# Side-chain replacements in a minibinder against a Protochlamydia pentapeptide repeat protein

The site on this pentapeptide repeat protein from Protochlamydia mixes phenylalanine, leucine and methionine with polar and charged residues. A binder has to cover the nonpolar groups without leaving their polar neighbours cut off from water and unpaired.

Target sequence: MFNSQTSRLLEMNFFKCEKTFFSANFKNCLLQYCNFLDLNMKSSSFNGSKLKDSHFTNTTLKSADFSGVDLSGAIFHNCDLCNADFSSSTQCDIDPKSNKIEKAKFSFAEASGLLHAFDITIV

Starting binder, 87 residues: NRLERLLRELSRRKSPGTVLTFESDDDGDDDDEAVPFILKFGEKIDAENAKIKVTKTTDPENKTVTYNLSVENGESSIDIKLVVLLP

Co-folded model of the target and the binder:
Amino acid sequence: MFNSQTSRLLEMNFFKCEKTFFSANFKNCLLQYCNFLDLNMKSSSFNGSKLKDSHFTNTTLKSADFSGVDLSGAIFHNCDLCNADFSSSTQCDIDPKSNKIEKAKFSFAEASGLLHAFDITIV
Amino acid sequence: NRLERLLRELSRRKSPGTVLTFESDDDGDDDDEAVPFILKFGEKIDAENAKIKVTKTTDPENKTVTYNLSVENGESSIDIKLVVLLP
Repeated sequence: MFNSQTSRLLEMNFFKCEKTFFSANFKNCLLQYCNFLDLNMKSSSFNGSKLKDSHFTNTTLKSADFSGVDLSGAIFHNCDLCNADFSSSTQCDIDPKSNKIEKAKFSFAEASGLLHAFDITIV
Repeated sequence: NRLERLLRELSRRKSPGTVLTFESDDDGDDDDEAVPFILKFGEKIDAENAKIKVTKTTDPENKTVTYNLSVENGESSIDIKLVVLLP
């Protein structure tokens, strides 16, 4: 549970700027309804944060640290998540058909969520 | 340039509810304002309780200007790095 001194980033919109490189590290933050669009965020960290209903679109997140992150409602679309770390994350629902996930780390429980994209039943 | 103005504004602002929007100027041929990040702090970002630092570092060998924004609030932190390529 975040305490009252936790930084909240509500409805933040980040998108690619010509001639710029963007890198961000968010520790123990609430990122609610935030949008990350067309960014290079390689190796960025969200450790301990919540990504409540936040969207990443067309964003490279190679080797990004999502460990210990609450991903409730988070959407990743057309993202490069290669080598990203989702260990100890929760509510991970990432579509492997629209995102690159080679060598990404998932716990067994989170990895089963990847199968939602394939319209199968797991018993 | 517009990025520098935005970063200076962020370093001065601690007022609650401040919304800072930084967008590219798409009407001119002035290209030094590449499309900026849009930073919009919600009403409840407690800037009055946060330590905000903005730094600018110029690297002429690599033709870059780096802006770092650091926000600390208790055990939470935000570190944003913007690297601008110089012509």

All structures and binding effects described here are inferred by computation, not observed in experiments.

1. Ala34Met, in binder helix 2, leaves predicted binding unchanged. Neither the starting design nor the mutant can be placed reliably on the target, so the longer side chain has no assignable contact. The start remains the running best.

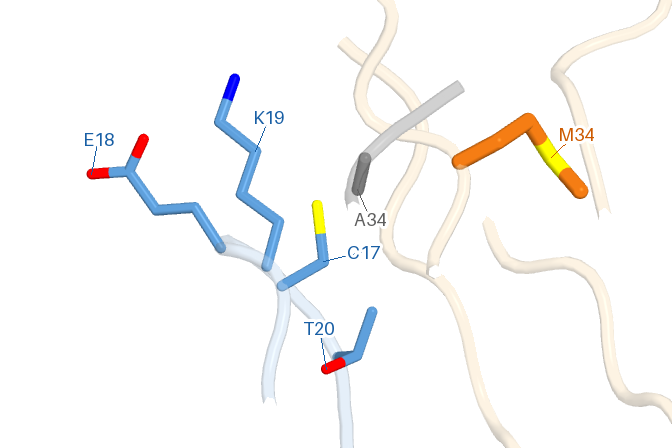
Ala34Met with target Cys17, Glu18, Lys19 and Thr20; the old side chain is gray, the new one orange and target residues blue. Each close-up shows one of several predicted models, with close polar atoms joined by dashes; some don't hold up in repeat predictions, and the text doesn't count them.

2. Glu75Ala is computed to be neutral. Removing this negative charge from a binder loop leaves the placement just as uncertain, and the replacement is not kept.

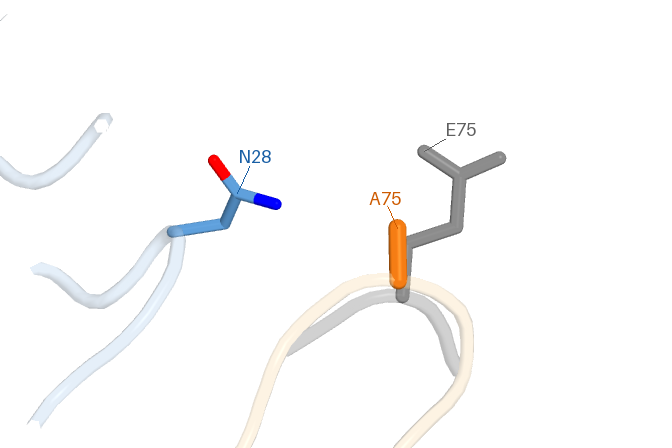
Glu75Ala with target Asn28.

3. Ile38Tyr/Ser76Gln is predicted to impair binding. The side chains grow in helix 2 and strand 4, respectively, but with no dependable complex before or after, contacts cannot explain the decline.

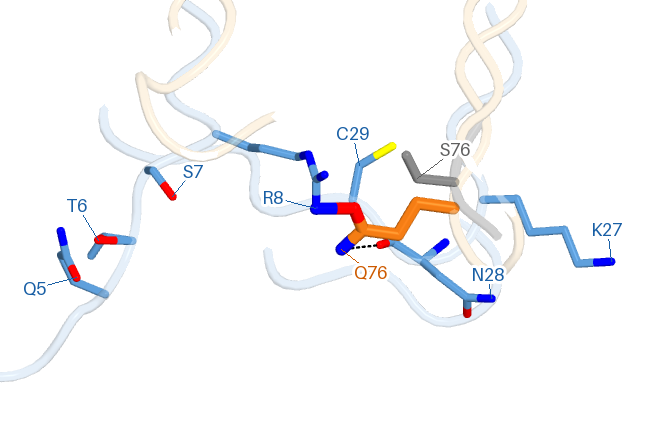
Ser76Gln with target Thr6, Ser7 and Asn28.

4. With Ile45Leu/Leu82Arg, computed binding goes up. A defined complex emerges, in which binder strand 4 pairs with the target backbone at Ser23, Asn25 and Lys27. Loop residue Leu45 grazes target Ser7, while Arg82, in strand 4, rests against target Thr20 and Phe22. Arginine may suit this spot because its stem can cover nonpolar surface while its charged tip stays solvated, although neither replacement is tested alone. Both are carried forward in the new running best.

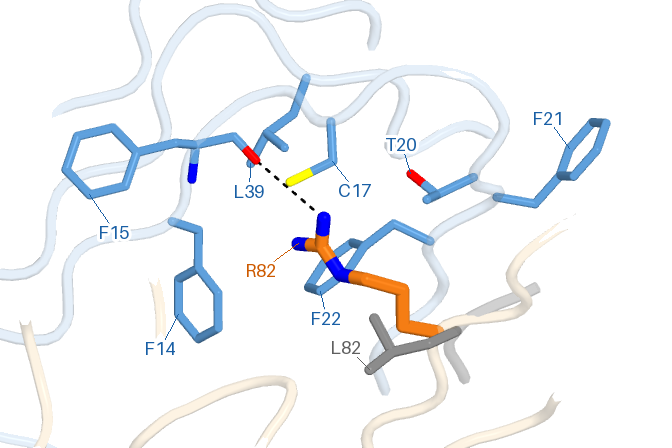
Leu82Arg with target Phe14, Cys17, Thr20 and Phe22.

5. Asp79Asn makes no appreciable difference to predicted binding and is not kept. Either residue in strand 4 forms a main-chain hydrogen bond with target Asn25, which needs no side-chain charge. Elsewhere, binder Phe37 reaches target Phe14 and Arg82 hydrogen-bonds to target Thr20, without net benefit.

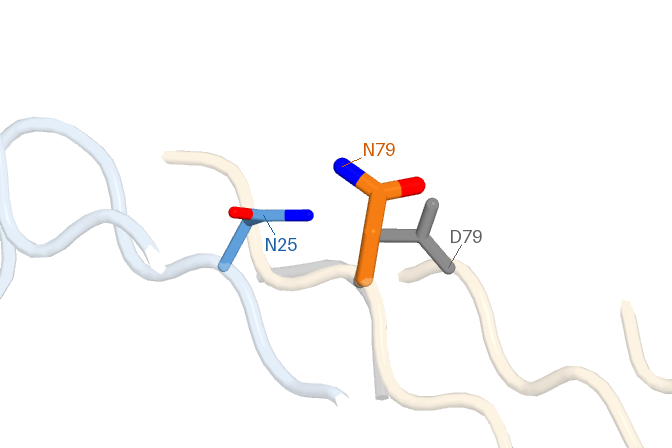
Asp79Asn with target Asn25.

6. Leu6Ile/Ser76Ala is computed to be unfavorable. In the running best, Leu6 of helix 1 only brushes target Phe15, whereas Ser76 sits against target Thr6 and Asn28 and hydrogen-bonds to both the backbone and side chain of Ser7. The mutant has no reliable placement. The lost hydroxyl is a plausible cause, though this pair cannot establish it.

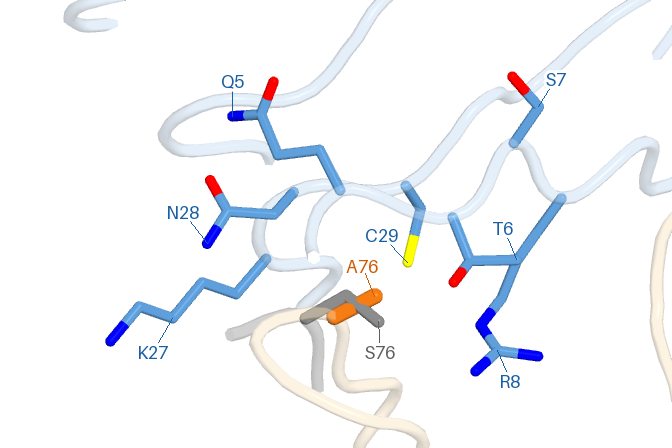
Ser76Ala with target Thr6, Ser7, Arg8 and Asn28.

7. Ser76Ala alone reduces predicted binding. The placement again becomes uncertain, so Leu6Ile is not needed for that effect. Alanine differs from serine only by the hydroxyl, which suggests that polar contact with target Ser7 helps anchor this design.

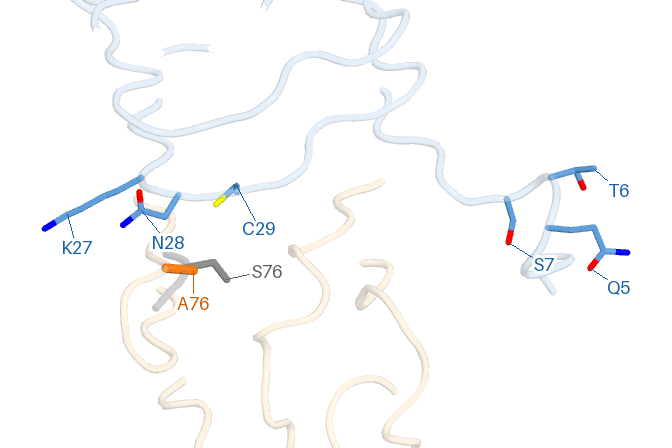
Ser76Ala with target Ser7, Lys27, Asn28 and Cys29.

8. With Lys40His/Ile78Gln/Asp79Phe/Val84Glu, computed binding goes down sharply, and no defined complex remains. Binder Lys40, in helix 2, has a backbone hydrogen bond to target Leu10, a salt bridge to Glu11 and contact with Met12 in the running best. Along strand 4, Ile78 meets target Leu9, Phe26 and Cys29, Asp79 pairs with target Asn25, and Val84 touches target Thr20. A polar glutamine among the nonpolar neighbours of position 78 may be costly, but the four effects cannot be separated.

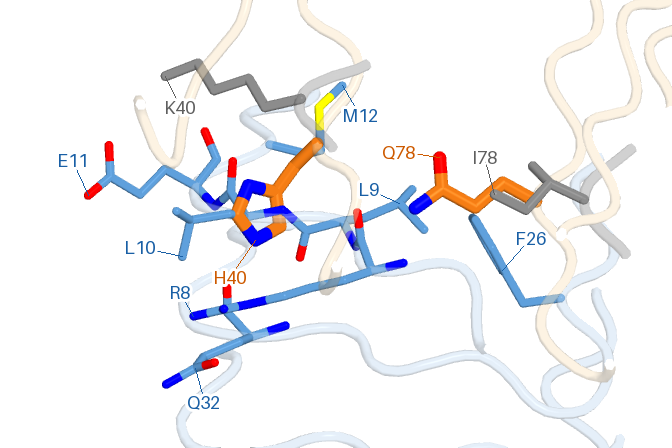
Lys40His and Ile78Gln, laid onto the earlier design's pose, with target Leu9, Glu11, Met12 and Phe26.

9. For Leu39Phe/Leu45Val, predicted binding is essentially unchanged. Leu39, in helix 2, lies against target Met12 and Phe14, and Leu45 skims target Ser7; neither new residue holds a lasting contact. The binder shifts, losing the backbone bonds from its Lys40 and Gly42 to target Leu10 and Arg8. The contacts do not explain why this costs so little, and the pair is not kept.

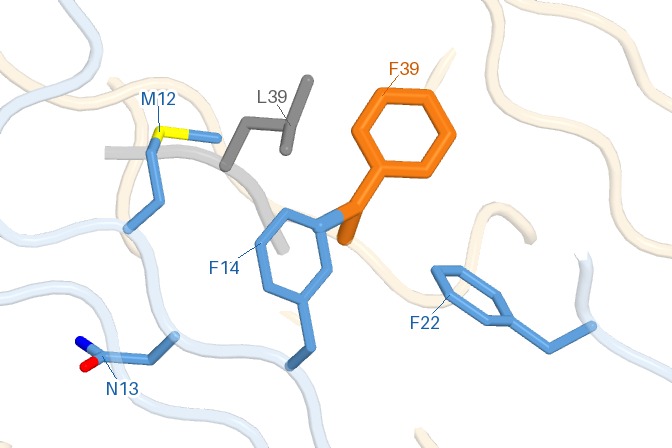
Leu39Phe, with the old binder laid onto the new pose, beside target Met12, Phe14 and Phe22.

10. Ser76Glu/Ser77Glu is expected to hurt binding. Ser76 engages target Ser7, and Ser77 pairs with the backbone of target Lys27, but the mutant cannot be positioned with confidence. Two larger, charged side chains may be hard to fit and solvate at this end of strand 4.

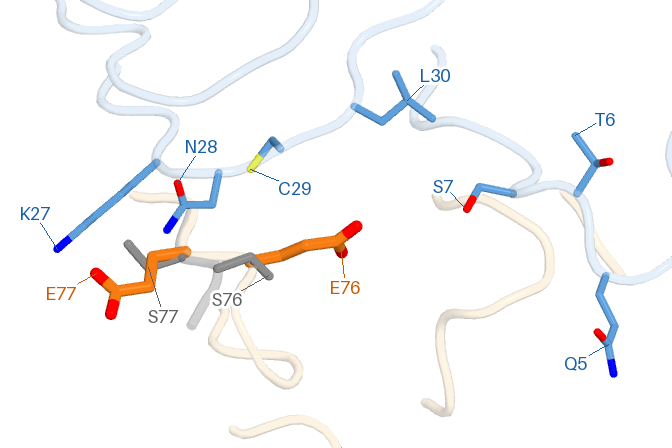
Ser76Glu/Ser77Glu with target Thr6, Ser7, Lys27 and Asn28.

11. Phe37Leu/Lys44His/Asn73Ser/Lys81Thr is predicted to impair binding. Beforehand, Phe37 has no persistent partner and Lys44, also in helix 2, just reaches target Ser4. Asn73 in strand 3 leans on target Gln5, and Lys81 in strand 4 shares a backbone bond with target Ser23. The mutant's placement is unresolved, and no single replacement can be blamed.

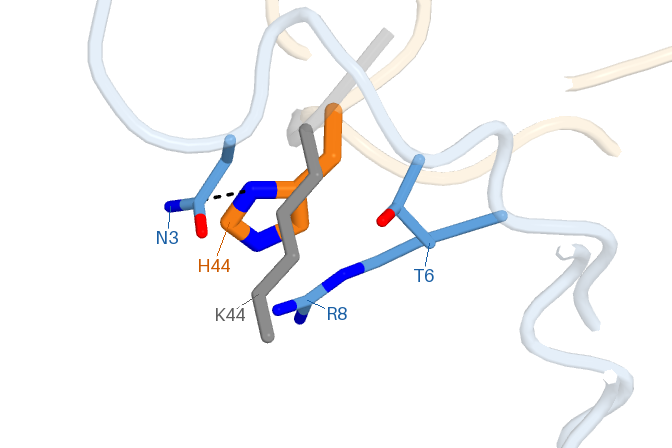
Lys44His with target Asn3, Thr6 and Arg8.

12. Phe37Tyr/Lys40Tyr/Asn73His/Ser76Ala is computed to be unfavorable. In a shifted complex, the new residues touch target Phe22, Glu11, Arg8 and Cys29, respectively. However, the salt bridge and backbone bond of Lys40 disappear, as do the hydrogen bonds of Ser76. Binder Gly42 also releases target Arg8, and Ile80 leaves target Phe26. The new packing apparently fails to repay these losses.

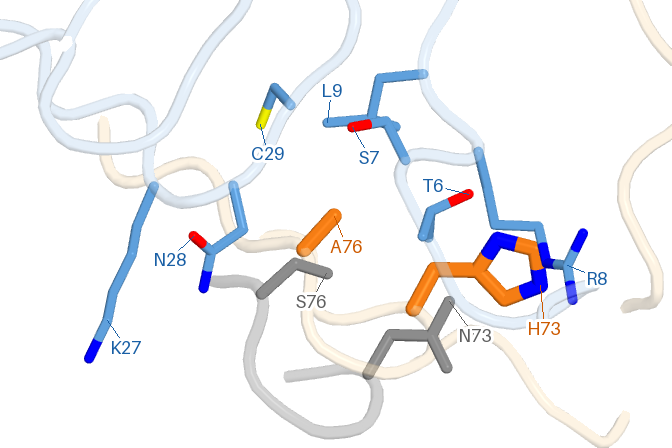
Ser76Ala and Asn73His with target Ser7, Arg8, Asn28 and Cys29.

13. Lys40Arg/Phe41Trp leaves computed binding about level and is not kept. Arg40 gives up the lysine's bonds for glancing contact with target Met12 and Asn13. Position 41, also in helix 2, trades a light touch on target Arg8 for equally light ones on Leu9 and Met12. As the binder moves, Gly42 loses its bond to target Arg8, while Arg82 gains one to target Thr20, perhaps compensating in part.

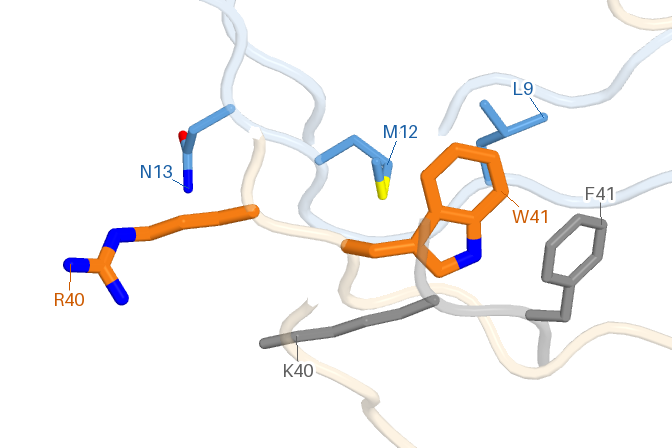
Lys40Arg/Phe41Trp, with the old binder laid onto the new pose, beside target Leu9, Met12 and Asn13.

14. Glu48Pro is predicted to improve binding. Neither residue at this loop position keeps contact with the target, but the neighbouring pairing changes. Binder Lys44 and Asp46 take over the backbone bonds to target Leu10 and Arg8 from Lys40 and Gly42, and Asp46 adds a salt bridge to Arg8. Binder Leu39 leaves target Met12. Proline restricts the backbone and may favor a loop shape suited to this new register. The mutant becomes the running best.

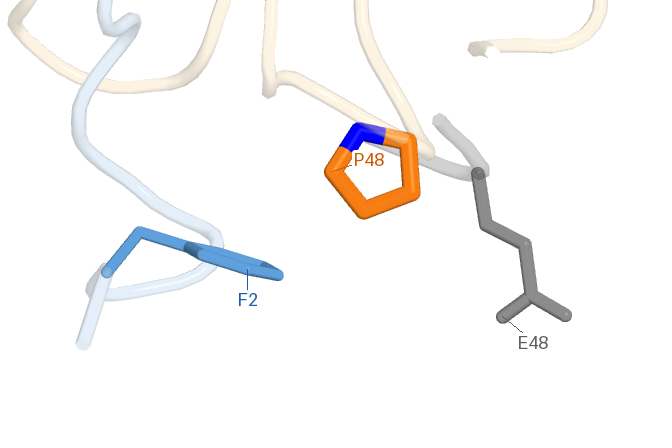
Glu48Pro, with the old binder laid onto the new pose, and target Phe2.

15. With Lys40Ser/Phe41Val/Lys44Asn/Asn73Gln, computed binding goes up greatly. Ser40 touches target Met12, whereas Lys40 now lacks a steady partner. Val41 retains the phenylalanine's contact with Met12, though not with target Leu9. Asn44 keeps the backbone bond to target Leu10 and contact with Met12, but loses the packing against Leu10 and the salt bridge to target Glu11. Binder Phe37 now settles against target Met12, Phe14 and Phe22, possibly because smaller neighbours let helix 2 fit more closely. Gln73 preserves the asparagine's contacts with target Ser4 and Gln5 and, one methylene longer, also hydrogen-bonds to the backbone and side chain of Ser7. Binder Ser76 gives up its bond to that side chain and its packing against target Asn28. All four replacements enter the running best, with their individual shares unknown.

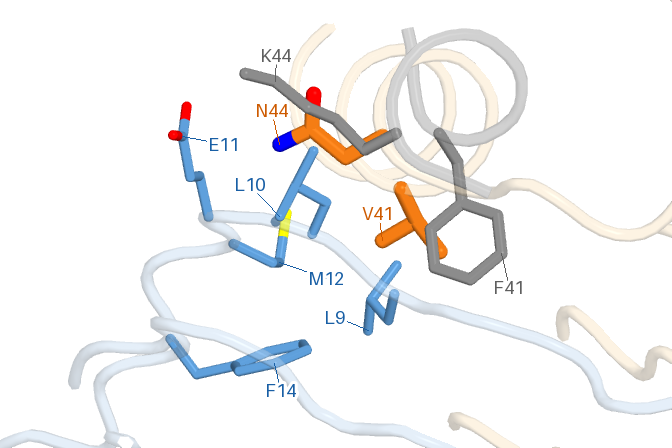
Lys44Asn and Phe41Val with target Leu9, Leu10, Glu11 and Met12.

16. Ala47Ser/Glu75Asp is computed to be strongly unfavorable. Loop residue Ala47 fits against target Ser7, which Ser47 only grazes, while Asp75 retains the glutamate's backbone hydrogen bond to target Asn28. The binder shifts, and although Ser76 regains its earlier contacts, Phe37 loses target Met12, Phe14 and Phe22. Leaving that nonpolar patch may account for the decline.

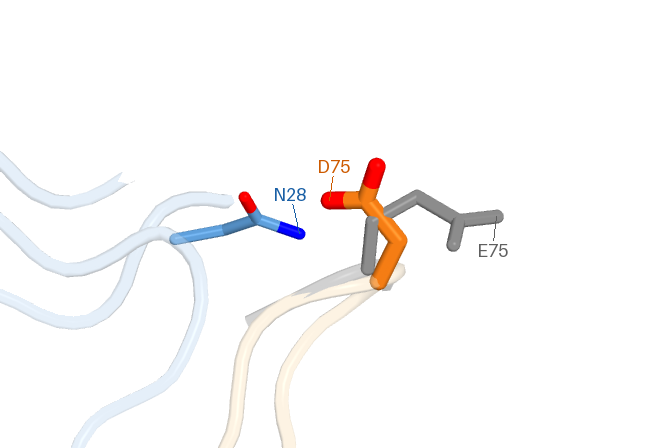
Glu75Asp with target Asn28.

17. For Glu43Ser/Ala47Ser, predicted binding is greatly reduced. Position 43, in helix 2, has no stable partner either way, and position 47 loses target Ser7. In the displaced binder, Ser40 and Val41 leave target Met12, and Asn44 loses its bond to target Leu10. Ala47Ser is shared with the previous mutant and is therefore suspect, but it is never tested alone.

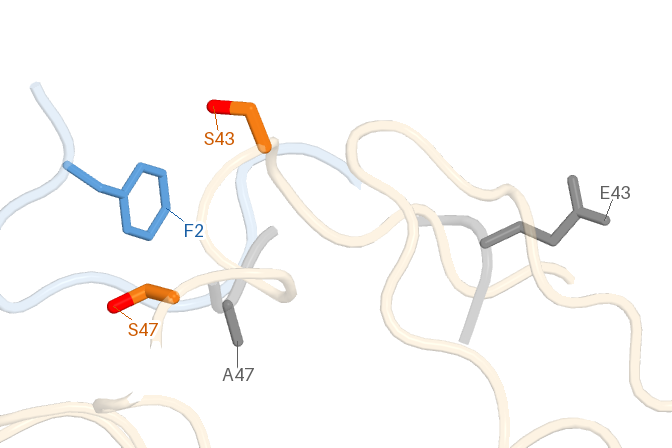
Ala47Ser and Glu43Ser, with the old binder laid onto the new pose, and target Phe2.

The best design overall is mutant 15, which carries Lys40Ser/Phe41Val/Lys44Asn/Ile45Leu/Glu48Pro/Asn73Gln/Leu82Arg. Its interface is modelled with confidence, and its predicted binding is far better than that of the start.

Final sequence: NRLERLLRELSRRKSPGTVLTFESDDDGDDDDEAVPFILSVGENLDAPNAKIKVTKTTDPENKTVTYNLSVEQGESSIDIKRVVLLP

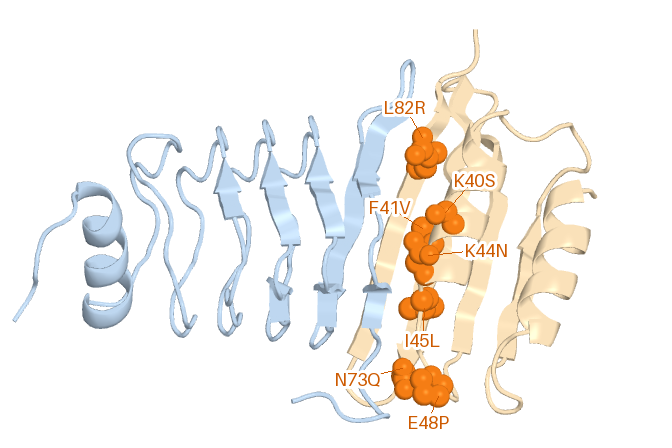
The final complex, with the target pale blue, the binder pale orange and side chains that differ from the start as orange spheres.

The predictions favor a binder that pairs a strand with this target: binder positions 77, 79, 81, 83 and 85 bond to the backbone of target Lys27, Asn25, Ser23, Phe21 and Lys19. These bonds leave some side-chain freedom, with Asp and Asn equivalent at 79. Nonpolar Phe37, Ile78 and Ile80 together cover target Met12, Phe14, Phe22, Phe26 and Cys29, and the long Arg82 lies against target Cys17.

The favored design also has compact residues at 40, 41 and 44 around target Met12. Its loop has proline at 48 and alanine at 47, with Asn44 and Asp46 bonding to the backbone of target Leu10 and Arg8, and the acid at 46 meeting the arginine's charge. Neutral hydrogen-bonding side chains, Gln73 and Ser76, engage the target loop around Ser7. The predictions argue against removing the hydroxyl at 76 and, less certainly because the replacements come in groups, against glutamates at 76 and 77, a polar residue at 78 and serine at 47.